# Reading a nanobody interface, one swap at a time

The target, a bAvd-like domain-containing protein from Bacteroidales: MALTQDLPISNSMYKLLNLIIDARQQFPKAFRYEFGTELMMLAVHCCEYIRYANTDMNLEHRADYLMKFLCEFDALKLLLRVCEERHLTSLTQTAEICLLAESIGKQSTGWYKKTVADLQRQNANGSQQVAKPES

The starting binder, a 120-residue nanobody: DVQLVESGGGLVQPGGSLRLSCAASGFTSSIYDMGWFRQAPGKEREFIGSIFWSSGRTFYAVSEKGRFTISRDNSKNTLYLQMNSLRPEDTAVYYCAAKQLEGLKLEEYWGQGTLVTVSS

Structure prediction before any mutation:
Amino acid sequence: MALTQDLPISNSMYKLLNLIIDARQQFPKAFRYEFGTELMMLAVHCCEYIRYANTDMNLEHRADYLMKFLCEFDALKLLLRVCEERHLTSLTQTAEICLLAESIGKQSTGWYKKTVADLQRQNANGSQQVAKPES
Amino acid sequence: DVQLVESGGGLVQPGGSLRLSCAASGFTSSIYDMGWFRQAPGKEREFIGSIFWSSGRTFYAVSEKGRFTISRDNSKNTLYLQMNSLRPEDTAVYYCAAKQLEGLKLEEYWGQGTLVTVSS
């Protein structure tokens, strides 16, 4: 995963962002600007955190970017649920969004867990040097 | 008044095929999309697939890939579900749903359902 520049999660997030853009065009005026803008900002931030996590080889930084992604994605999912409950999205739009969100959630959680595990292995190798940091 | 009327349900043997229809009438504006759902006894309503009315672009639940086909006939305002290779697990009441943009809101409508029973 860390060696590829074209991650499936990046493609899924790009599709989700485009679905949000398309759906926003049909939002009632009350939801199109403030709510619609927040929805889009969350999606864009999610795309950015994935890109940062993919390009940064420092495992500590990568884990931090992925945690930020997970937090933003939780907020995005909340607003997407509001879209469904307030009938802001069509039958098809809702189904596509739900499928993408499920896939992205599984991929991001897996990537975060792997990154944390790899970071723990890196830290254990550092401990093999038997030196404690200066206090 | 908006009406969605499903038809074509019935008893079919495993491995068989069935075509459901949903006739739409009474819409005051263009249909945005339509879809098929089903509900087996004791289970929650399940999405099968949908179609954007103007473009004809379809979307299917992953679990139904390859066995079910959604189409529509704009001249009759009718949605279809072709079901092939039917299994007993497909036994359910099948519902048609539609949305239209009415004013500033996507208005949602449902049919009353048609029963499909798959058994020997």

The site runs from a target loop, H87 to S90, into a helix carrying L91, T92, A95, E96 and L99, with Q26 and P28 nearby. The nanobody meets it with its framework and its three binding loops, CDR1 to CDR3. Numbering is sequential along each chain and follows no antibody scheme.

All structures and binding effects here are inferred by computation, not observed. Each candidate is compared with the baseline, the best design so far, and its swap is carried forward only where stated.

## CDR2 and the target helix

Binder F59 rests against target T92, A95, E96 and L99. Would F to R at position 59 be expected to raise or lower binding?

Prediction: Lower it, most likely, and by a lot. No reliable bound arrangement emerges. A flexible, charged arginine may be a poor substitute for a ring covering a partly hydrophobic patch.

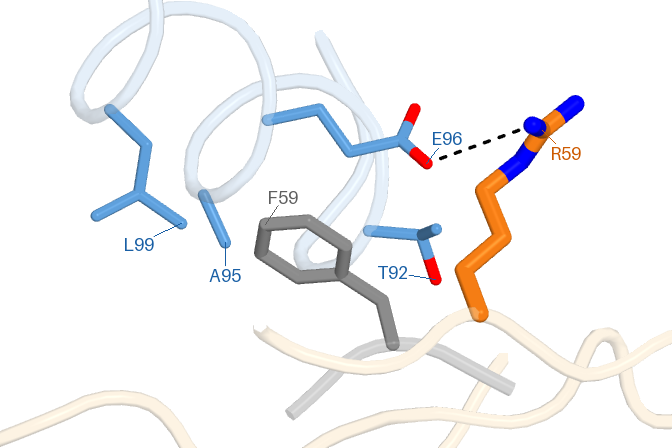
F to R at position 59, with the old side chain gray, the new one orange, and target T92, A95, E96 and L99 blue. These views use one predicted model apiece and draw its polar contacts as dashes; some don't hold up in repeat predictions, and the text doesn't count them.

## CDR3 and the target loop

Binder L106 lies against target T89 and S90. Does L to F at position 106 raise, lower or preserve binding?

Prediction: Raises it, and this candidate becomes the baseline. F106 keeps those contacts, adds target L88 and forms a backbone-to-backbone hydrogen bond with target H87. The broader ring probably seats CDR3 better along the loop, outweighing the packing that binder Y32, S50 and V62 lose against target Q26, T92 and L99, respectively.

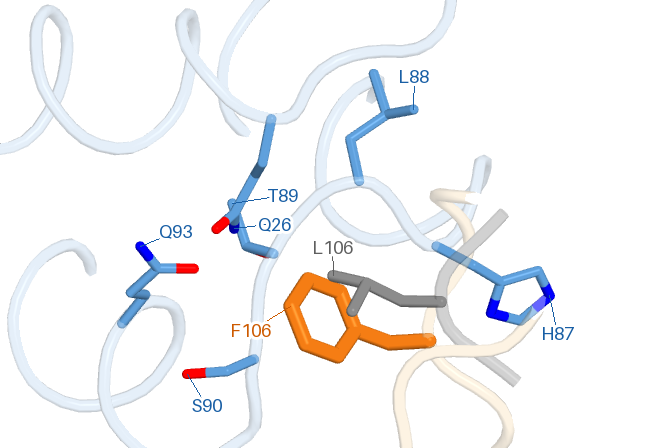
L to F at position 106, with target Q26, H87, L88, T89, S90 and Q93.

Binder F106 now spans target H87 to S90. How does F to S at position 106 affect recognition of the target?

Prediction: Recognition suffers. S106 only grazes target H87, and the binder shifts, although its Y32 and S50 regain their packing. Serine seems too small to support the contact with the loop.

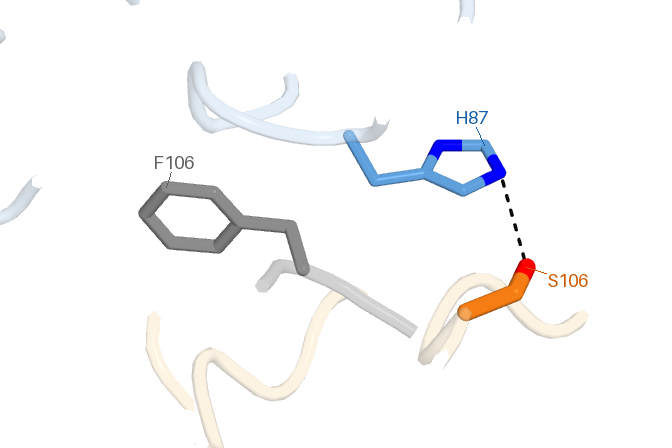
F to S at position 106, with target H87 and the old binder overlaid on the new pose.

## Around the helix and its junction with the loop

Binder F59 still covers target T92, A95, E96 and L99. Good or bad for binding: F to K at position 59?

Prediction: Very bad. As with arginine, no dependable pose is found. Lysine could in principle pair with target E96, but that apparently cannot make up for the ring.

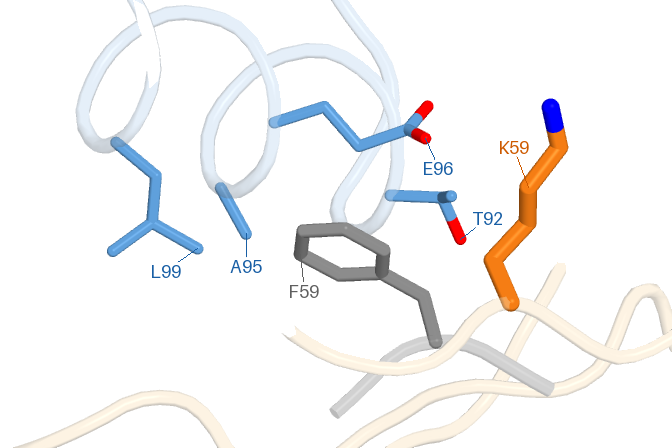
F to K at position 59, with target T92, A95, E96 and L99.

Binder Q100, in CDR3, has no lasting contact with the target. Is binding diminished by Q to E at position 100?

Prediction: Yes, diminished. E100 adds a negative charge but also stays out of steady reach of the target, so the contacts do not explain the loss.

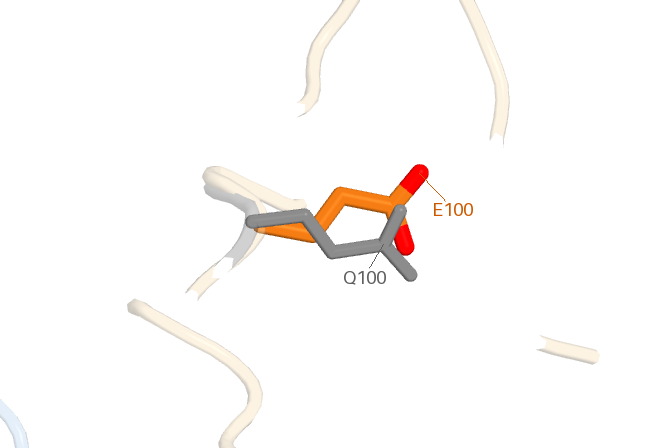
Q to E at position 100, with no target residue near enough to draw.

Binder K99, in CDR3, hydrogen-bonds to the backbone of target T89 and leans on S90 and L91. Would K to W at position 99 be expected to raise or lower binding?

Prediction: Most likely lower it sharply. W99 still touches target S90 and L91, and binder F47 gains contact with L91, but the hydrogen bond disappears. A bulky, mostly nonpolar ring may sit poorly beside polar backbone groups.

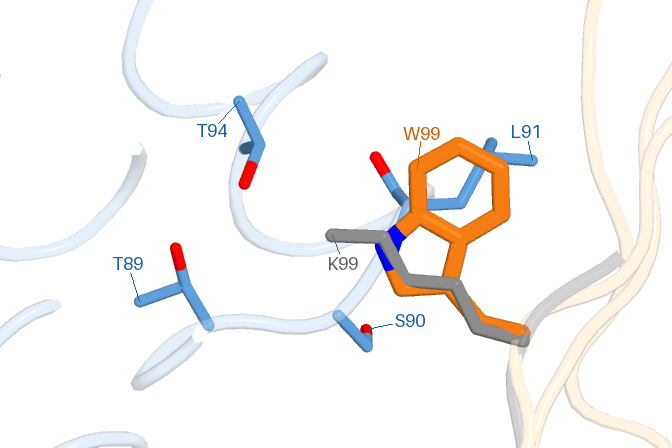
K to W at position 99, with target T89, S90, L91 and T94.

Binder G35, in CDR1, just brushes target L91. Does G to I at position 35 raise, lower or preserve binding?

Prediction: Lowers it greatly. The binder cannot be placed with confidence. In the baseline, target L91 nestles among binder D33, F37, A97 and K99, and isoleucine plausibly takes up the room it needs.

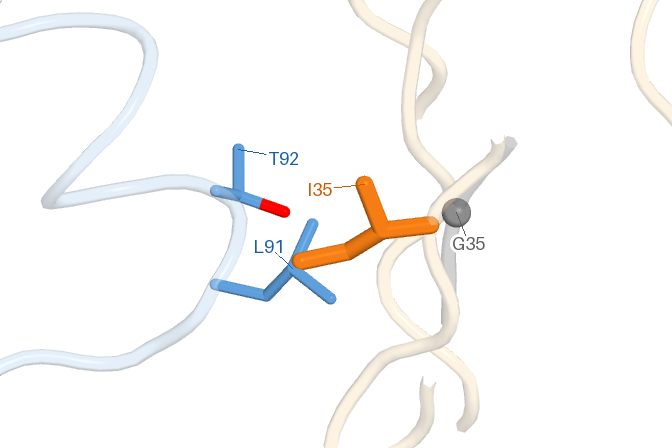
G to I at position 35, overlaid on the earlier pose, with target L91 and T92.

## CDR3 near target P28

Binder L104 sits against target P28. What does L to M at position 104 do to recognition?

Prediction: Recognition looks essentially the same. M104 also meets target P28, suggesting that these similarly sized hydrophobic side chains are interchangeable here.

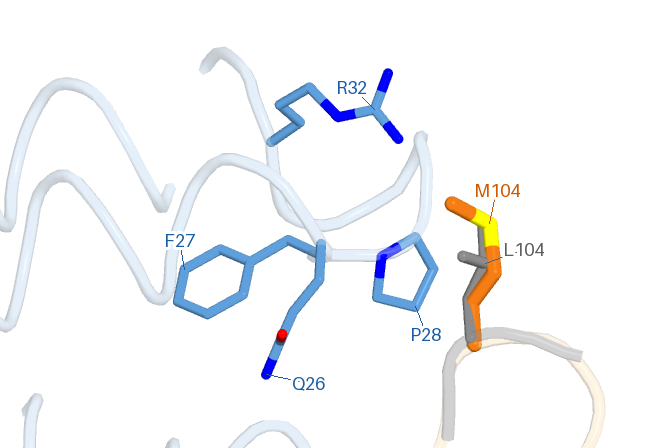
L to M at position 104, with target Q26, F27, P28 and R32.

The baseline thus keeps L104 on target P28. Is L to G at position 104 good or bad for binding?

Prediction: Good, and G104 joins F106 in the baseline. G104 only skims target Q26, P28 and H87. Binder D33 gains packing on target S90, while binder K105 comes near the like-charged target R86, normally a drawback. The contacts offer no clear explanation, though glycine's flexible backbone may let CDR3 settle more comfortably.

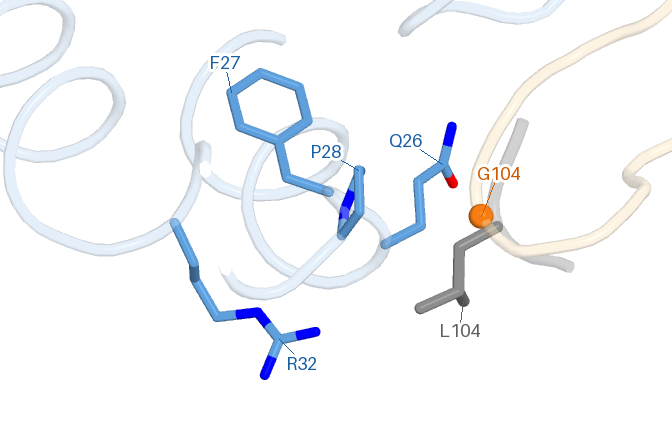
L to G at position 104, with target Q26, F27, P28 and R32.

## CDR3 at the start of the helix

Binder K99 retains its bond to the target T89 backbone and its contacts with S90 and L91. Is binding diminished by K to D at position 99?

Prediction: No, it is about the same. D99 touches target S90 and L91 and bonds to the L91 backbone instead. Binder D33 loses its own bond there and moves its packing from target S90 to T92. Binder F37 lets go of target L91, binder S50 packs against T92, and binder R57 forms a salt bridge with target E96. These trades appear to balance, so position 99 probably needs no positive charge.

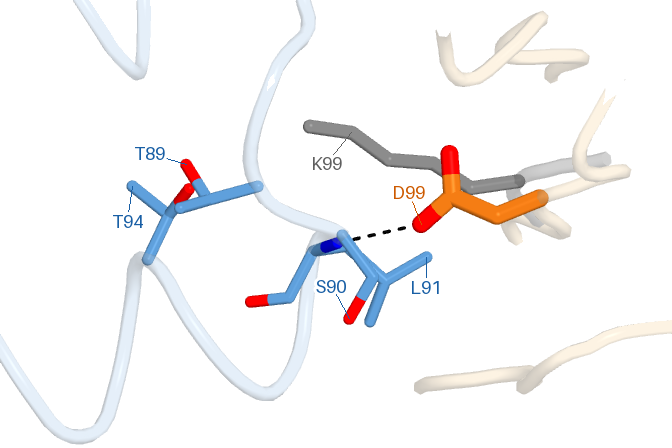
K to D at position 99, with target T89, S90, L91 and T94.

Starting again from binder K99 beside target T89, S90 and L91, would K to L at position 99 raise or lower binding?

Prediction: Lower it substantially, most likely. L99 contacts target S90 and L91 without a hydrogen bond. Binder F47 and S50 gain contact with L91 and binder R57 pairs with target E96, while binder D33 and A97 lose packing on S90 and L91, respectively. As with tryptophan, the likely cost is covering polar backbone without offering it a partner.

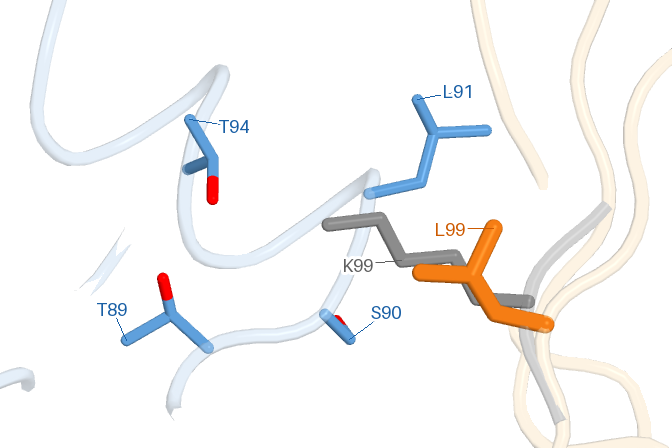
K to L at position 99, with target T89, S90, L91 and T94.

## CDR2 around target T92

Binder I51 makes only glancing contact with target T92. Does I to T at position 51 raise, lower or preserve binding?

Prediction: Preserves it. The smaller, polar T51 has the same faint contact, probably too marginal for its chemistry to matter.

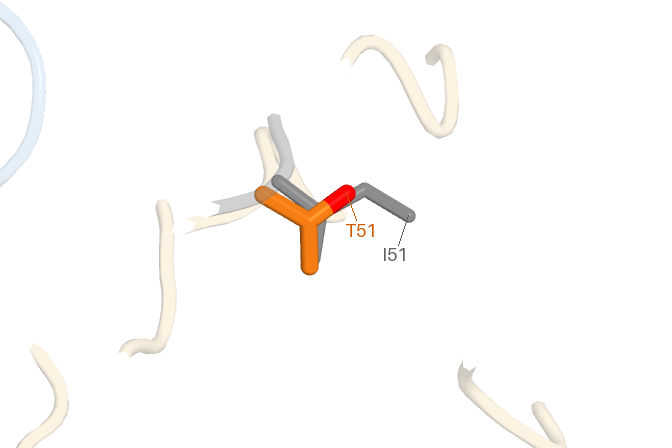
I to T at position 51, with no target residue near enough to draw.

With binder I51 still at the fringe of target T92, how does I to L at position 51 affect recognition?

Prediction: It looks much the same. L51 hardly reaches T92 either, and binder K105 picks up contact with target L88. Position 51 again seems peripheral.

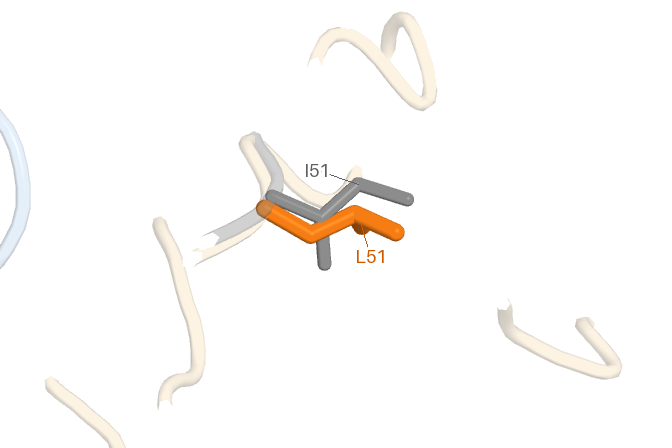
I to L at position 51, with no target residue close enough to show.

Binder F59 covers target T92, A95, E96 and L99 in this baseline too. Good or bad for binding, now that G104 is present: F to K at position 59?

Prediction: Bad. This time there is a pose to inspect. K59 touches target T92 and forms a salt bridge with E96, but leaves A95 and L99, and binder D33 loses packing on target S90. The charge pair apparently does not repay the lost hydrophobic contact.

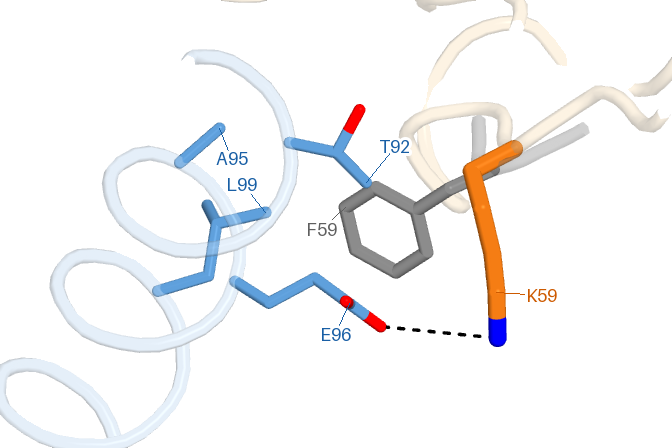
F to K at position 59, with target T92, A95, E96 and L99.

Binder F59 therefore stays on that helical patch. Is binding diminished by F to N at position 59?

Prediction: Yes, diminished. N59 reaches target T92 and E96 but misses A95 and L99, and binder D33 again loses its S90 packing. Since asparagine is neutral, the shared problem at this position is probably the missing ring.

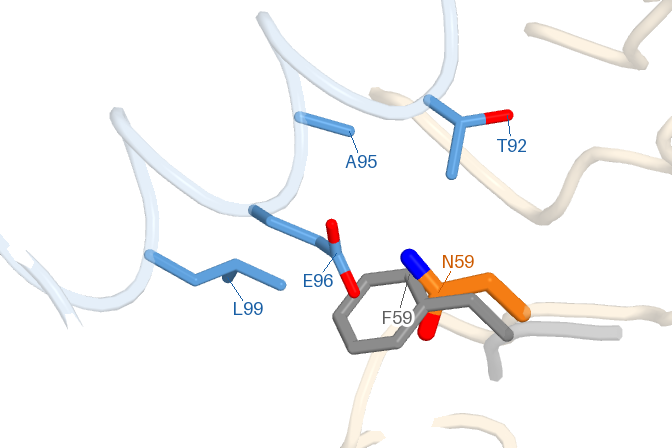
F to N at position 59, with target T92, A95, E96 and L99.

## CDR3 and the target backbone

Binder K99 donates a hydrogen bond to target T89 and lies along S90 and L91. Would K to R at position 99 be expected to raise or lower binding?

Prediction: Lower it, most likely. R99 keeps all those contacts, though binder D33 loses packing on target S90. The contacts explain little, but arginine's wider tip may crowd the junction.

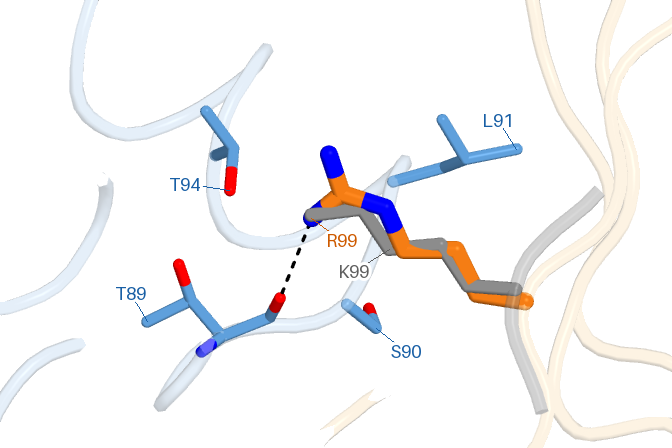
K to R at position 99, with target T89, S90, L91 and T94.

From the same binder K99, against target T89, S90 and L91, does K to S at position 99 raise, lower or preserve binding?

Prediction: Preserves it. Like aspartate, S99 touches target S90 and L91 and bonds to the L91 backbone. Binder D33 loses that bond and its S90 packing, and binder F37 leaves L91. In exchange, binder S50 packs against target T92, and binder K105 against target P28 and L88. Small polar residues seem to permit a comparable alternative arrangement.

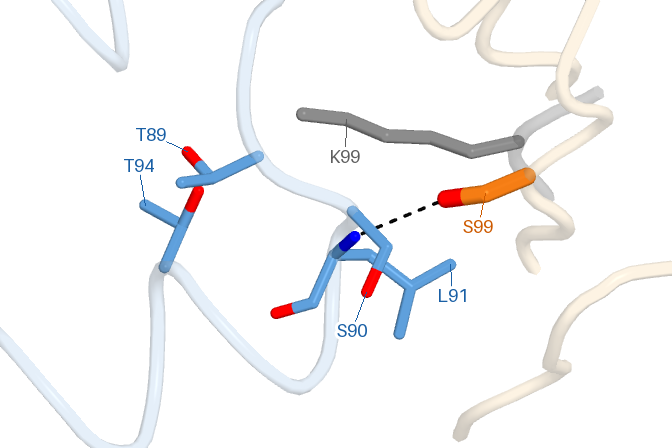
K to S at position 99, with target T89, S90, L91 and T94.

## The whole interface

The best design carries L to F at position 106 and L to G at position 104. It is predicted to bind far better than the start, with moderate confidence in the modelled interface.

Its sequence: DVQLVESGGGLVQPGGSLRLSCAASGFTSSIYDMGWFRQAPGKEREFIGSIFWSSGRTFYAVSEKGRFTISRDNSKNTLYLQMNSLRPEDTAVYYCAAKQLEGGKFEEYWGQGTLVTVSS

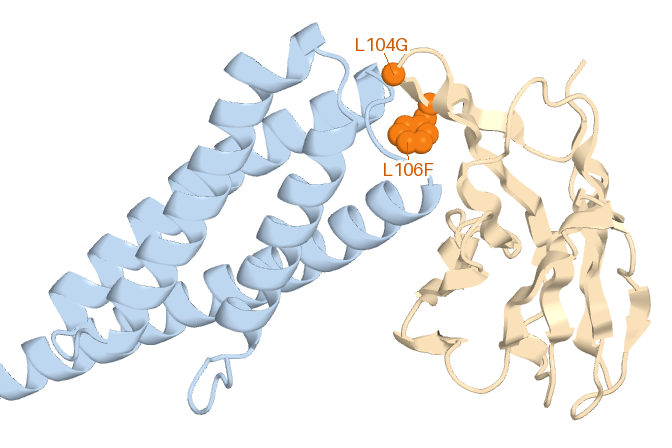
The final complex, with the target pale blue, the binder pale orange and the side chains that differ from the start as orange spheres.

The predictions favor a binder that holds the target's loop-to-helix junction between aromatic rings: F106 along target H87 to S90, and F59 across target T92, A95, E96 and L99. Between them, binder D33 hydrogen-bonds to target S90, T92 and the L91 backbone, while binder F37 and A97 cradle L91, although no candidate tests those binder residues.

They also favor glycine at binder position 35, probably to leave room for target L91, and at 104, perhaps for flexibility. Position 99 does best with a slender or small side chain that bonds to the target backbone: lysine, aspartate or serine. Position 51 tolerates threonine and leucine.

The predictions argue against arginine, lysine or asparagine at 59, serine at 106, isoleucine at 35, glutamate at 100, and hydrophobic or broad side chains at 99, even one as similar to lysine as arginine.